# Fitting a minibinder to a strand edge and an aromatic patch

How do you hold on to a surface that mixes exposed backbone, large aromatic rings and positive charge? Backbone needs precisely placed hydrogen bonds, rings offer nonpolar area, and charges are costly to take out of water. Our target, a DUF192 domain-containing protein from Alcanivoracaceae, presents all three to an 85-residue minibinder. Every structure and change in binding here is computed, and none is measured.

Here is the target: MRVRVDDRPTLICAEAARHYRRRLVGLIGRARLAPDQALWIPHCRSIHMFFMRFAIDAVFLDAHGRVLRVHAGLKPWRTATVWRARSVLELAVGTAADLGIKENSHVQIVADSNADRAAQRLRL

And here is the starting binder: NEFEAAAMIAMALAGNQKTIKEAIEFAETNKAFEKYKIEPKEIKKGLLLRFESKKSVLYFLFKADEDGEENEIERLTKEEYEKLQ

Predicted complex (target, then binder):
């Protein structure tokens, strides 16, 4: 999946955490999140950073992809809850600023085309 | 273990508490916390919470904004807790 900001494409590739177990695990066990990688958690208004080894940028979205809150550099052993949020986009630290993501920005998570997925597999 | 207990407490507090008053009431009445002696203390930055059991002492800072739009919970070290008192 690809991330778009205010109708601009980005190089950010998002993975969707659609399953219950995936939403609980998140990024636990990773040493870092690459600058071009994101985790998108649908149906989520609260995140925790327990057992994490690195900080992230957390972007809280409403049902229409409008940014409600940005927690830049959210550290391990913290939680944050935004009651109106309907999803959360987790980014590498500094990525929200680099992309110009602010409160009231519009963020879209767009599915990759089948051609894009096939091209990615053939590179291996 | 102590890390799992801290995660459980923080997630429980984060779940539905929109205000400091709600967080105090929840901490003092939740059956999952029966084994803890709980000491809440309001400070300028939010609500300090000290959870004491036979095995350990756990410290937290709970924050809620005035508009009720978000909350945050941070686990503290003993030193961080003592500095904020």
């Amino acid at each position: 999946m690809r991330v778009r900001v205010d109708d601009r494409p980005t190089l950010i590739c998002a993975e969707a955490a659609r399953h219950y177990r995936r939403r609980l695990v998140g990024l636990i066990g990773r040493a870092r999140l690459a600058p071009d990688q994101a985790l998108w958690i649908p149906h989520c208004r609260s995140i925790h950073m327990f057992f994490m080894r690195f900080a992230i940028d957390a972007v809280f979205l409403d049902a229409h992809g409008r940014v409600l809150r940005v927690h830049a550099g959210l550290k391990p052993w913290r939680t944050a809850t935004v009651w109106r949020a309907r999803s959360v986009l987790e980014l590498a630290v500094g990525t929200a600023a680099d992309l110009g993501i602010k409160e009231n920005s519009h963020v879209q998570i767009v599915a990759d085309s089948n051609a894009d997925r096939a091209a990615q597999r053939l590179r291996l | 273990n102590e890390f799992e207990a801290a995660a459980m407490i923080a997630m429980a507090l984060a779940g539905n508490q929109k205000t400091i008053k709600e967080a105090i009431e929840f901490a003092e009445t939740n059956k999952a916390f029966e084994k803890y002696k709980i000491e809440p203390k309001e400070i300028k930055k939010g609500l300090l919470l000290r959870f004491e059991s036979k095995k350990s002492v756990l410290y937290f800072l709970f924050k809620a904004d005035e508009d009720g739009e978000e909350n945050e919970i941070e686990r503290l070290t003993k030193e961080e807790y003592e500095k904020l008192q």

The binder's fourth strand and the loop before it pair with the target's backbone at W77, T79, T81 and W83, placing glutamates beside target R69, R78 and R84. Its first helix lies against target H48, F50, F51 and W77. Each trial mutates the best design so far, which we call the incumbent.

## Trial 1: K18→R

We begin with binder K18, a loop residue resting on target W83, and make it arginine. Predicted engagement of the target wanes. The variant has no reliable pose, so we can only infer that a flat guanidinium suits this spot less well than lysine, despite the shared charge.

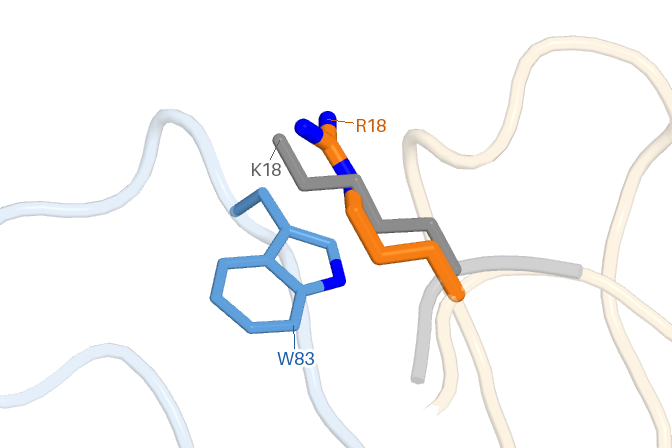
K18→R beside target W83, with the old side chain gray, the new one orange and the target blue. Dashes in these pictures mark polar contacts in a single prediction; the discussion ignores those that don't recur across predictions.

## Trial 2: I73→Y + R75→H

On the binder's strand, I73 pairs with the backbone of target T79, while R75 pairs with and leans on target W77. The computed result is much weaker binding. The new contacts are uncertain. Either ring might disturb the strand pairing, but we cannot separate their effects.

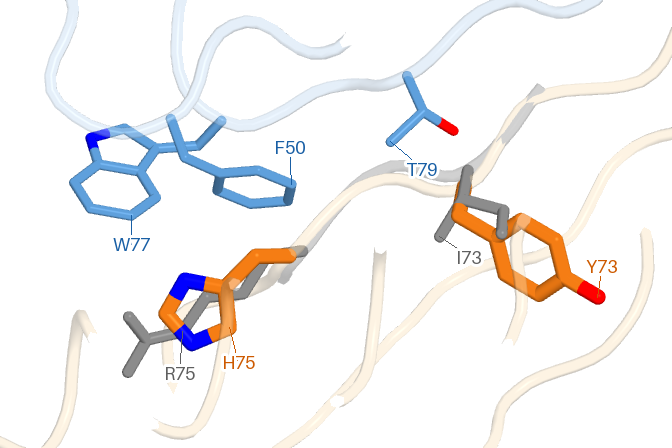
I73→Y + R75→H with target F50, W77 and T79.

## Trial 3: A7→M + G68→F

Binder A7 sits in the helix against target F50 and F51, and G68, in a binder loop, grazes target W83. This pair is a predicted loss for binding. No dependable placement emerges. Methionine may crowd the rings, or the loop may need glycine's flexibility.

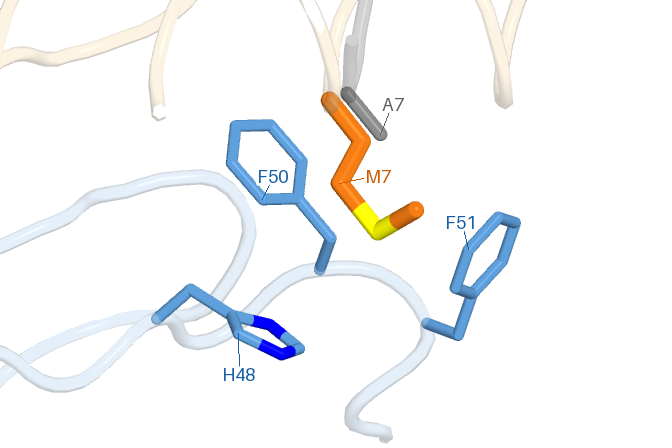
A7→M with target H48, F50 and F51.

## Trial 4: G15→Y + I73→Y

Tyrosines replace binder G15, a helix residue just reaching target W83, and binder I73, opposite target T79. Modelled engagement falls sharply, leaving the pose unresolved. Both variants containing I73→Y fare badly, which casts suspicion on that bulky ring, though neither isolates it.

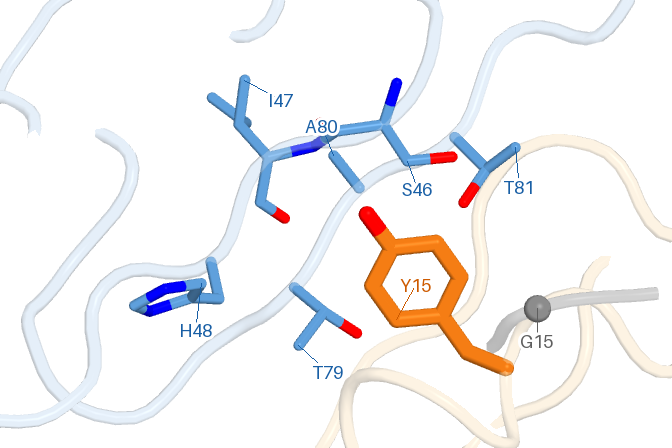
G15→Y with target S46, H48, T79 and T81.

## Trial 5: K18→I + N71→Q

Binder K18 touches target W83, and on the binder's strand N71 hydrogen-bonds to target T81 through both backbone and side chain. Binding is computed to be far weaker. We have no trustworthy contacts to inspect. Glutamine's extra methylene could misplace the amide, and branched isoleucine could sit poorly on the tryptophan.

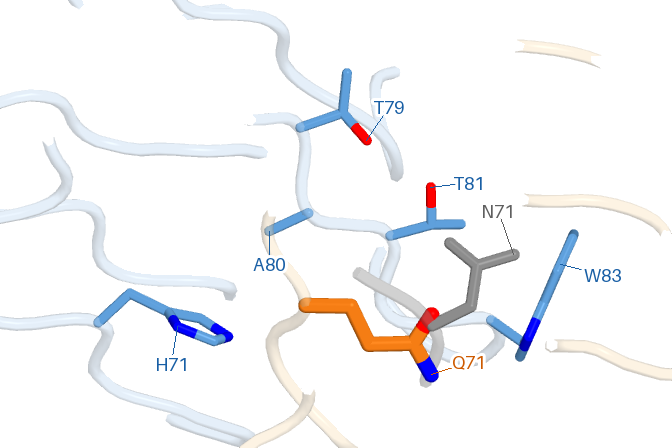
N71→Q, laid onto the incumbent's pose, near target T79, T81 and W83.

## Trial 6: F3→E + E70→Y

In the binder's helix, F3 lies on target W77. In its strand, E70 forms a salt bridge with target R69, hydrogen-bonds to target H71 and touches target V82. The combination is a large predicted loss. The geometry is uncertain, and although losing the salt bridge is a plausible cause, this trial cannot assign blame.

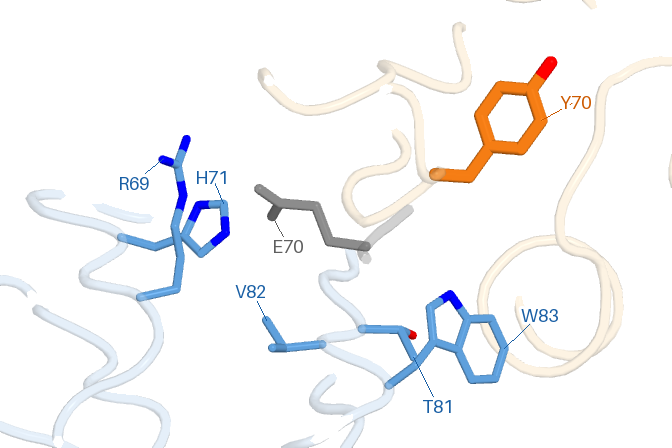
E70→Y, laid onto the incumbent's pose, near target R69, H71 and V82.

## Trial 7: A14→T + E74→D

Binder A14, in the helix, brushes target S46, T79, T81 and W83, while binder E74 reaches from the strand to form a salt bridge with target R78. Expected engagement drops steeply. Without a firm pose, two explanations stay open: branched threonine may fit the helix poorly, or aspartate may be too short for the same contact with arginine.

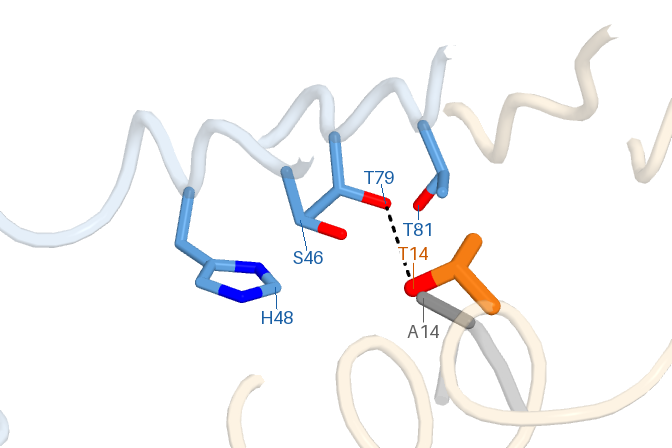
A14→T with target S46, H48, T79 and T81.

## Trial 8: A7→G

Now we remove the methyl group that binder A7 sets against target F50 and F51. The computation gives weaker binding and no settled arrangement. Glycine offers less nonpolar surface and tends to loosen helices, and either effect could account for this.

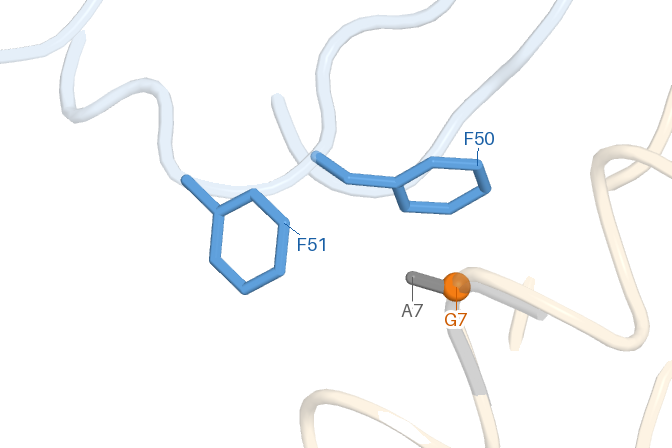
A7→G beside target F50 and F51.

## Trial 9: E70→D

This mutation keeps the charge of binder E70 but shortens the side chain that meets target R69, H71 and V82. It is a large loss for predicted binding. We cannot place the aspartate with confidence, but a single mutation lets us infer that charge alone is insufficient here. Reach probably matters too.

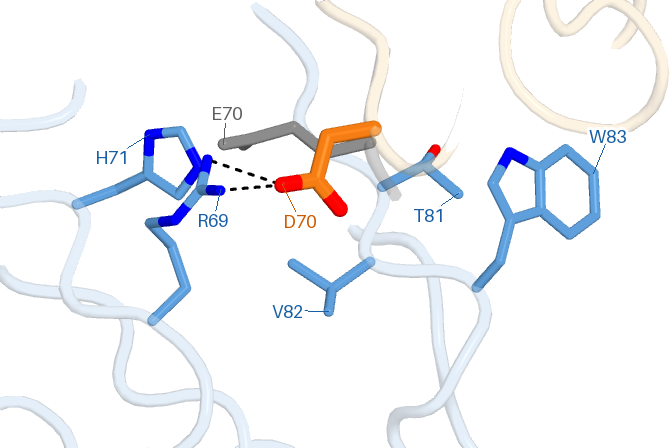
E70→D with target R69, H71 and V82.

## Trial 10: I73→V

Binder I73, whose backbone bonds to target T79, gives up one carbon. Predicted engagement intensifies, and this variant replaces the starting design as the incumbent. V73 makes the same backbone hydrogen bonds, so the contacts do not explain the gain. Perhaps valine keeps the branching that strands favor while fitting more easily.

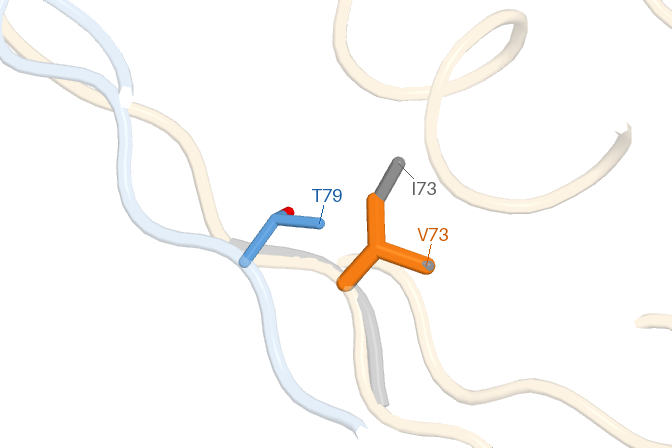
I73→V opposite target T79.

## Trial 11: E70→R + E72→A

With V73 carried forward, we reverse the charge of binder E70, the partner of target R69, and trim binder E72, which rests on target H71. Computed binding is much weaker, and the complex is poorly defined. Two facing arginines would probably repel, although the alanine may contribute as well.

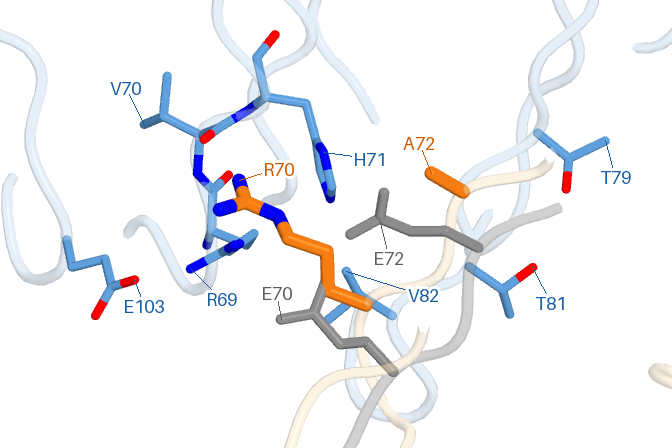
E70→R + E72→A, laid onto the incumbent's pose, near target R69, H71 and V82.

## Trial 12: N71→Y + E74→W

Aromatics replace binder N71, which hydrogen-bonds to target T81, and binder E74, which pairs with target R78. Together they are a heavy loss for modelled binding. Where the rings would sit is unclear. The strand likely gives up matched polar contacts for bulk that it cannot accommodate.

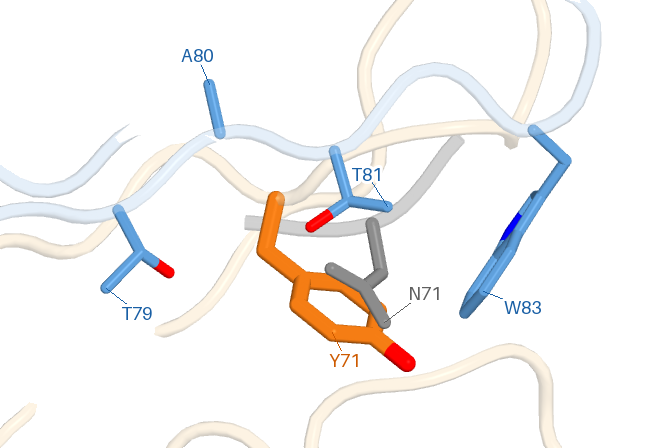
N71→Y, laid onto the incumbent's pose, near target T79, T81 and W83.

## Trial 13: E69→F + N71→W

Binder E69, in the loop before the strand, bonds to the backbone of target W83 and forms a salt bridge with target R84. Binder N71 faces target T81. Engagement is predicted to weaken greatly, with no convincing pose. Replacing the small amide is again a suspect, but so is removing the charge.

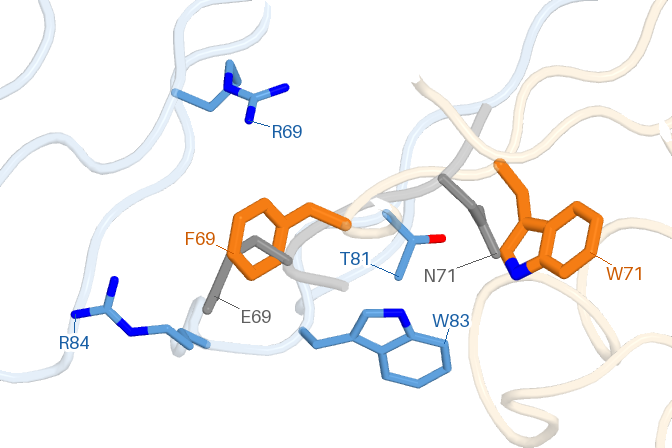
E69→F + N71→W with target R69, T81, W83 and R84.

## Trial 14: A14→G + E74→T

Binder A14 now lightly contacts target T79, T81 and W83, and binder E74 holds its salt bridge to target R78. For this pair, computed binding is weaker. G14 still skims target T81 and W83 but leaves T79, and T74 touches target R78 without the salt bridge. The missing charge pair is a likely cost, possibly alongside a more flexible helix.

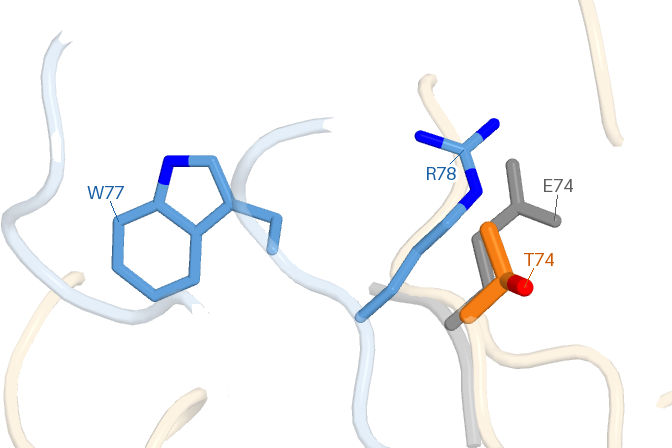
E74→T beside target W77 and R78.

## Trial 15: E69→K + N71→I

We reverse the charge of binder E69, next to target R84, and put isoleucine at binder N71, across from target T81. This is a large predicted loss, and the new contacts cannot be assigned. Lysine may repel the arginine, and isoleucine's side chain cannot hydrogen-bond. Every replacement of N71 has fared very poorly, though always beside another mutation.

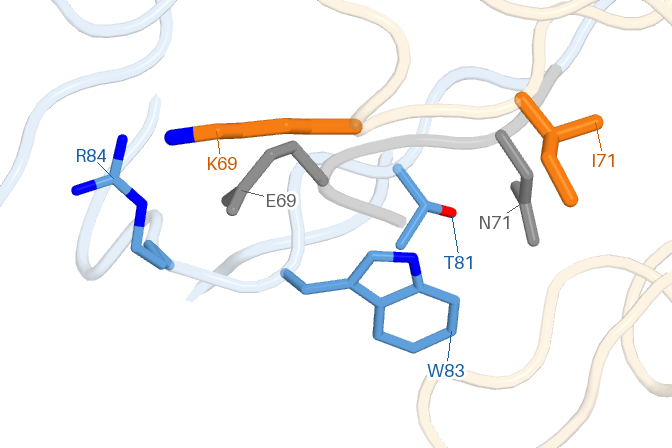
E69→K + N71→I, laid onto the incumbent's pose, near target T81, W83 and R84.

## Trial 16: F3→A + G15→E

In the binder's helix, F3 loses the ring that rests on target W77, and G15, at the fringe of target W83, becomes glutamate. Modelled engagement strengthens, so both mutations join V73 in the incumbent.

A3 now contacts target F51, and E15 lightly touches target S46 and W83. Elsewhere, binder A14 and V73 settle against target T79, and A14 gains a backbone hydrogen bond to target T81. Removing the ring may let the helix reseat, and replacing glycine may steady it, but neither mutation can take the credit alone.

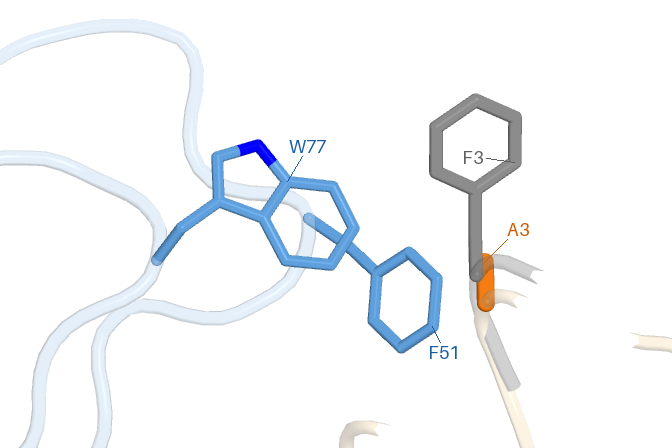
F3→A with target F51 and W77.

## Trial 17: A3→E + A10→M

Two alanines in the binder's helix grow: A3, against target F51, and A10, against target F50. The computed outcome is far tighter binding, and this variant becomes the incumbent.

E3 touches target F51 and W77, while M10 spans target F50, W77, R78 and T79. Binder A7 gains contact with target W77, and binder E15 now rests on and hydrogen-bonds to target H48, although binder V73 loses its packing against target T79. Flexible, nonpolar methionine plausibly fills space between the aromatic patch and the target's strand, while glutamate's methylenes may cover the rings. Their separate contributions remain unknown.

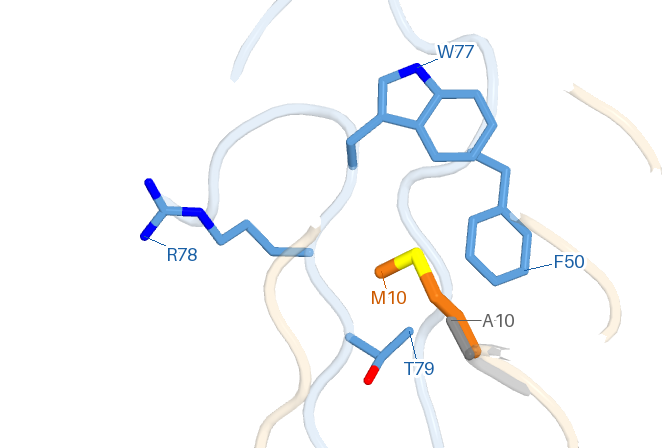
A10→M with target F50, W77, R78 and T79.

## F3→E + A10→M + G15→E + I73→V

The best design overall carries these four mutations. It ranks far above the start in predicted binding, and its interface is modelled with confidence.

Its sequence is: NEEEAAAMIMMALAENQKTIKEAIEFAETNKAFEKYKIEPKEIKKGLLLRFESKKSVLYFLFKADEDGEENEVERLTKEEYEKLQ

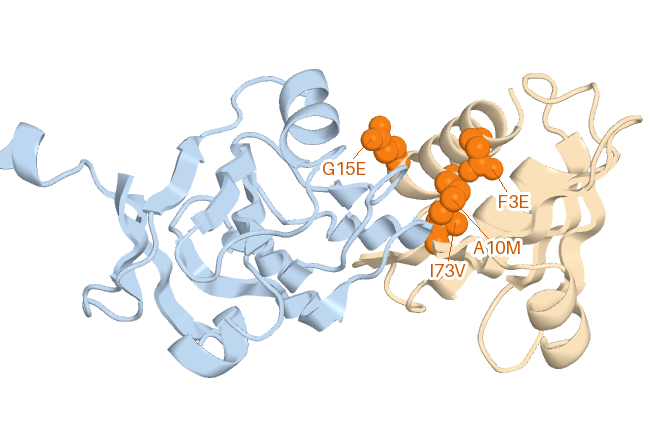
The whole final complex, with the target pale blue, the binder pale orange and the side chains that differ from the start as orange spheres.

So what does this target want? The predictions favor backbone pairing from binder positions 69, 71, 73 and 75 to target W83, T81, T79 and W77, respectively. Along that strand, single mutations support a compact valine at 73 and a full-length glutamate at 70, facing target R69. Paired mutations suggest, less directly, keeping asparagine at binder 71 for target T81 and glutamate at binder 74 for target R78.

On the binder's helix, the predictions favor nonpolar cover for the aromatic patch, with a small alanine at 7 and methionine at 10 beside the unchanged M11. The best design also keeps alanine at 14, with glutamate at 3 against the target's rings and another at 15, which meets target H48 and forms a salt bridge with target R23. At binder position 18, lysine is preferred to arginine against target W83.

The predictions argue against shortening or reversing the strand's glutamates, loading that strand with aromatic rings, and putting glycine on the helix face that meets the target.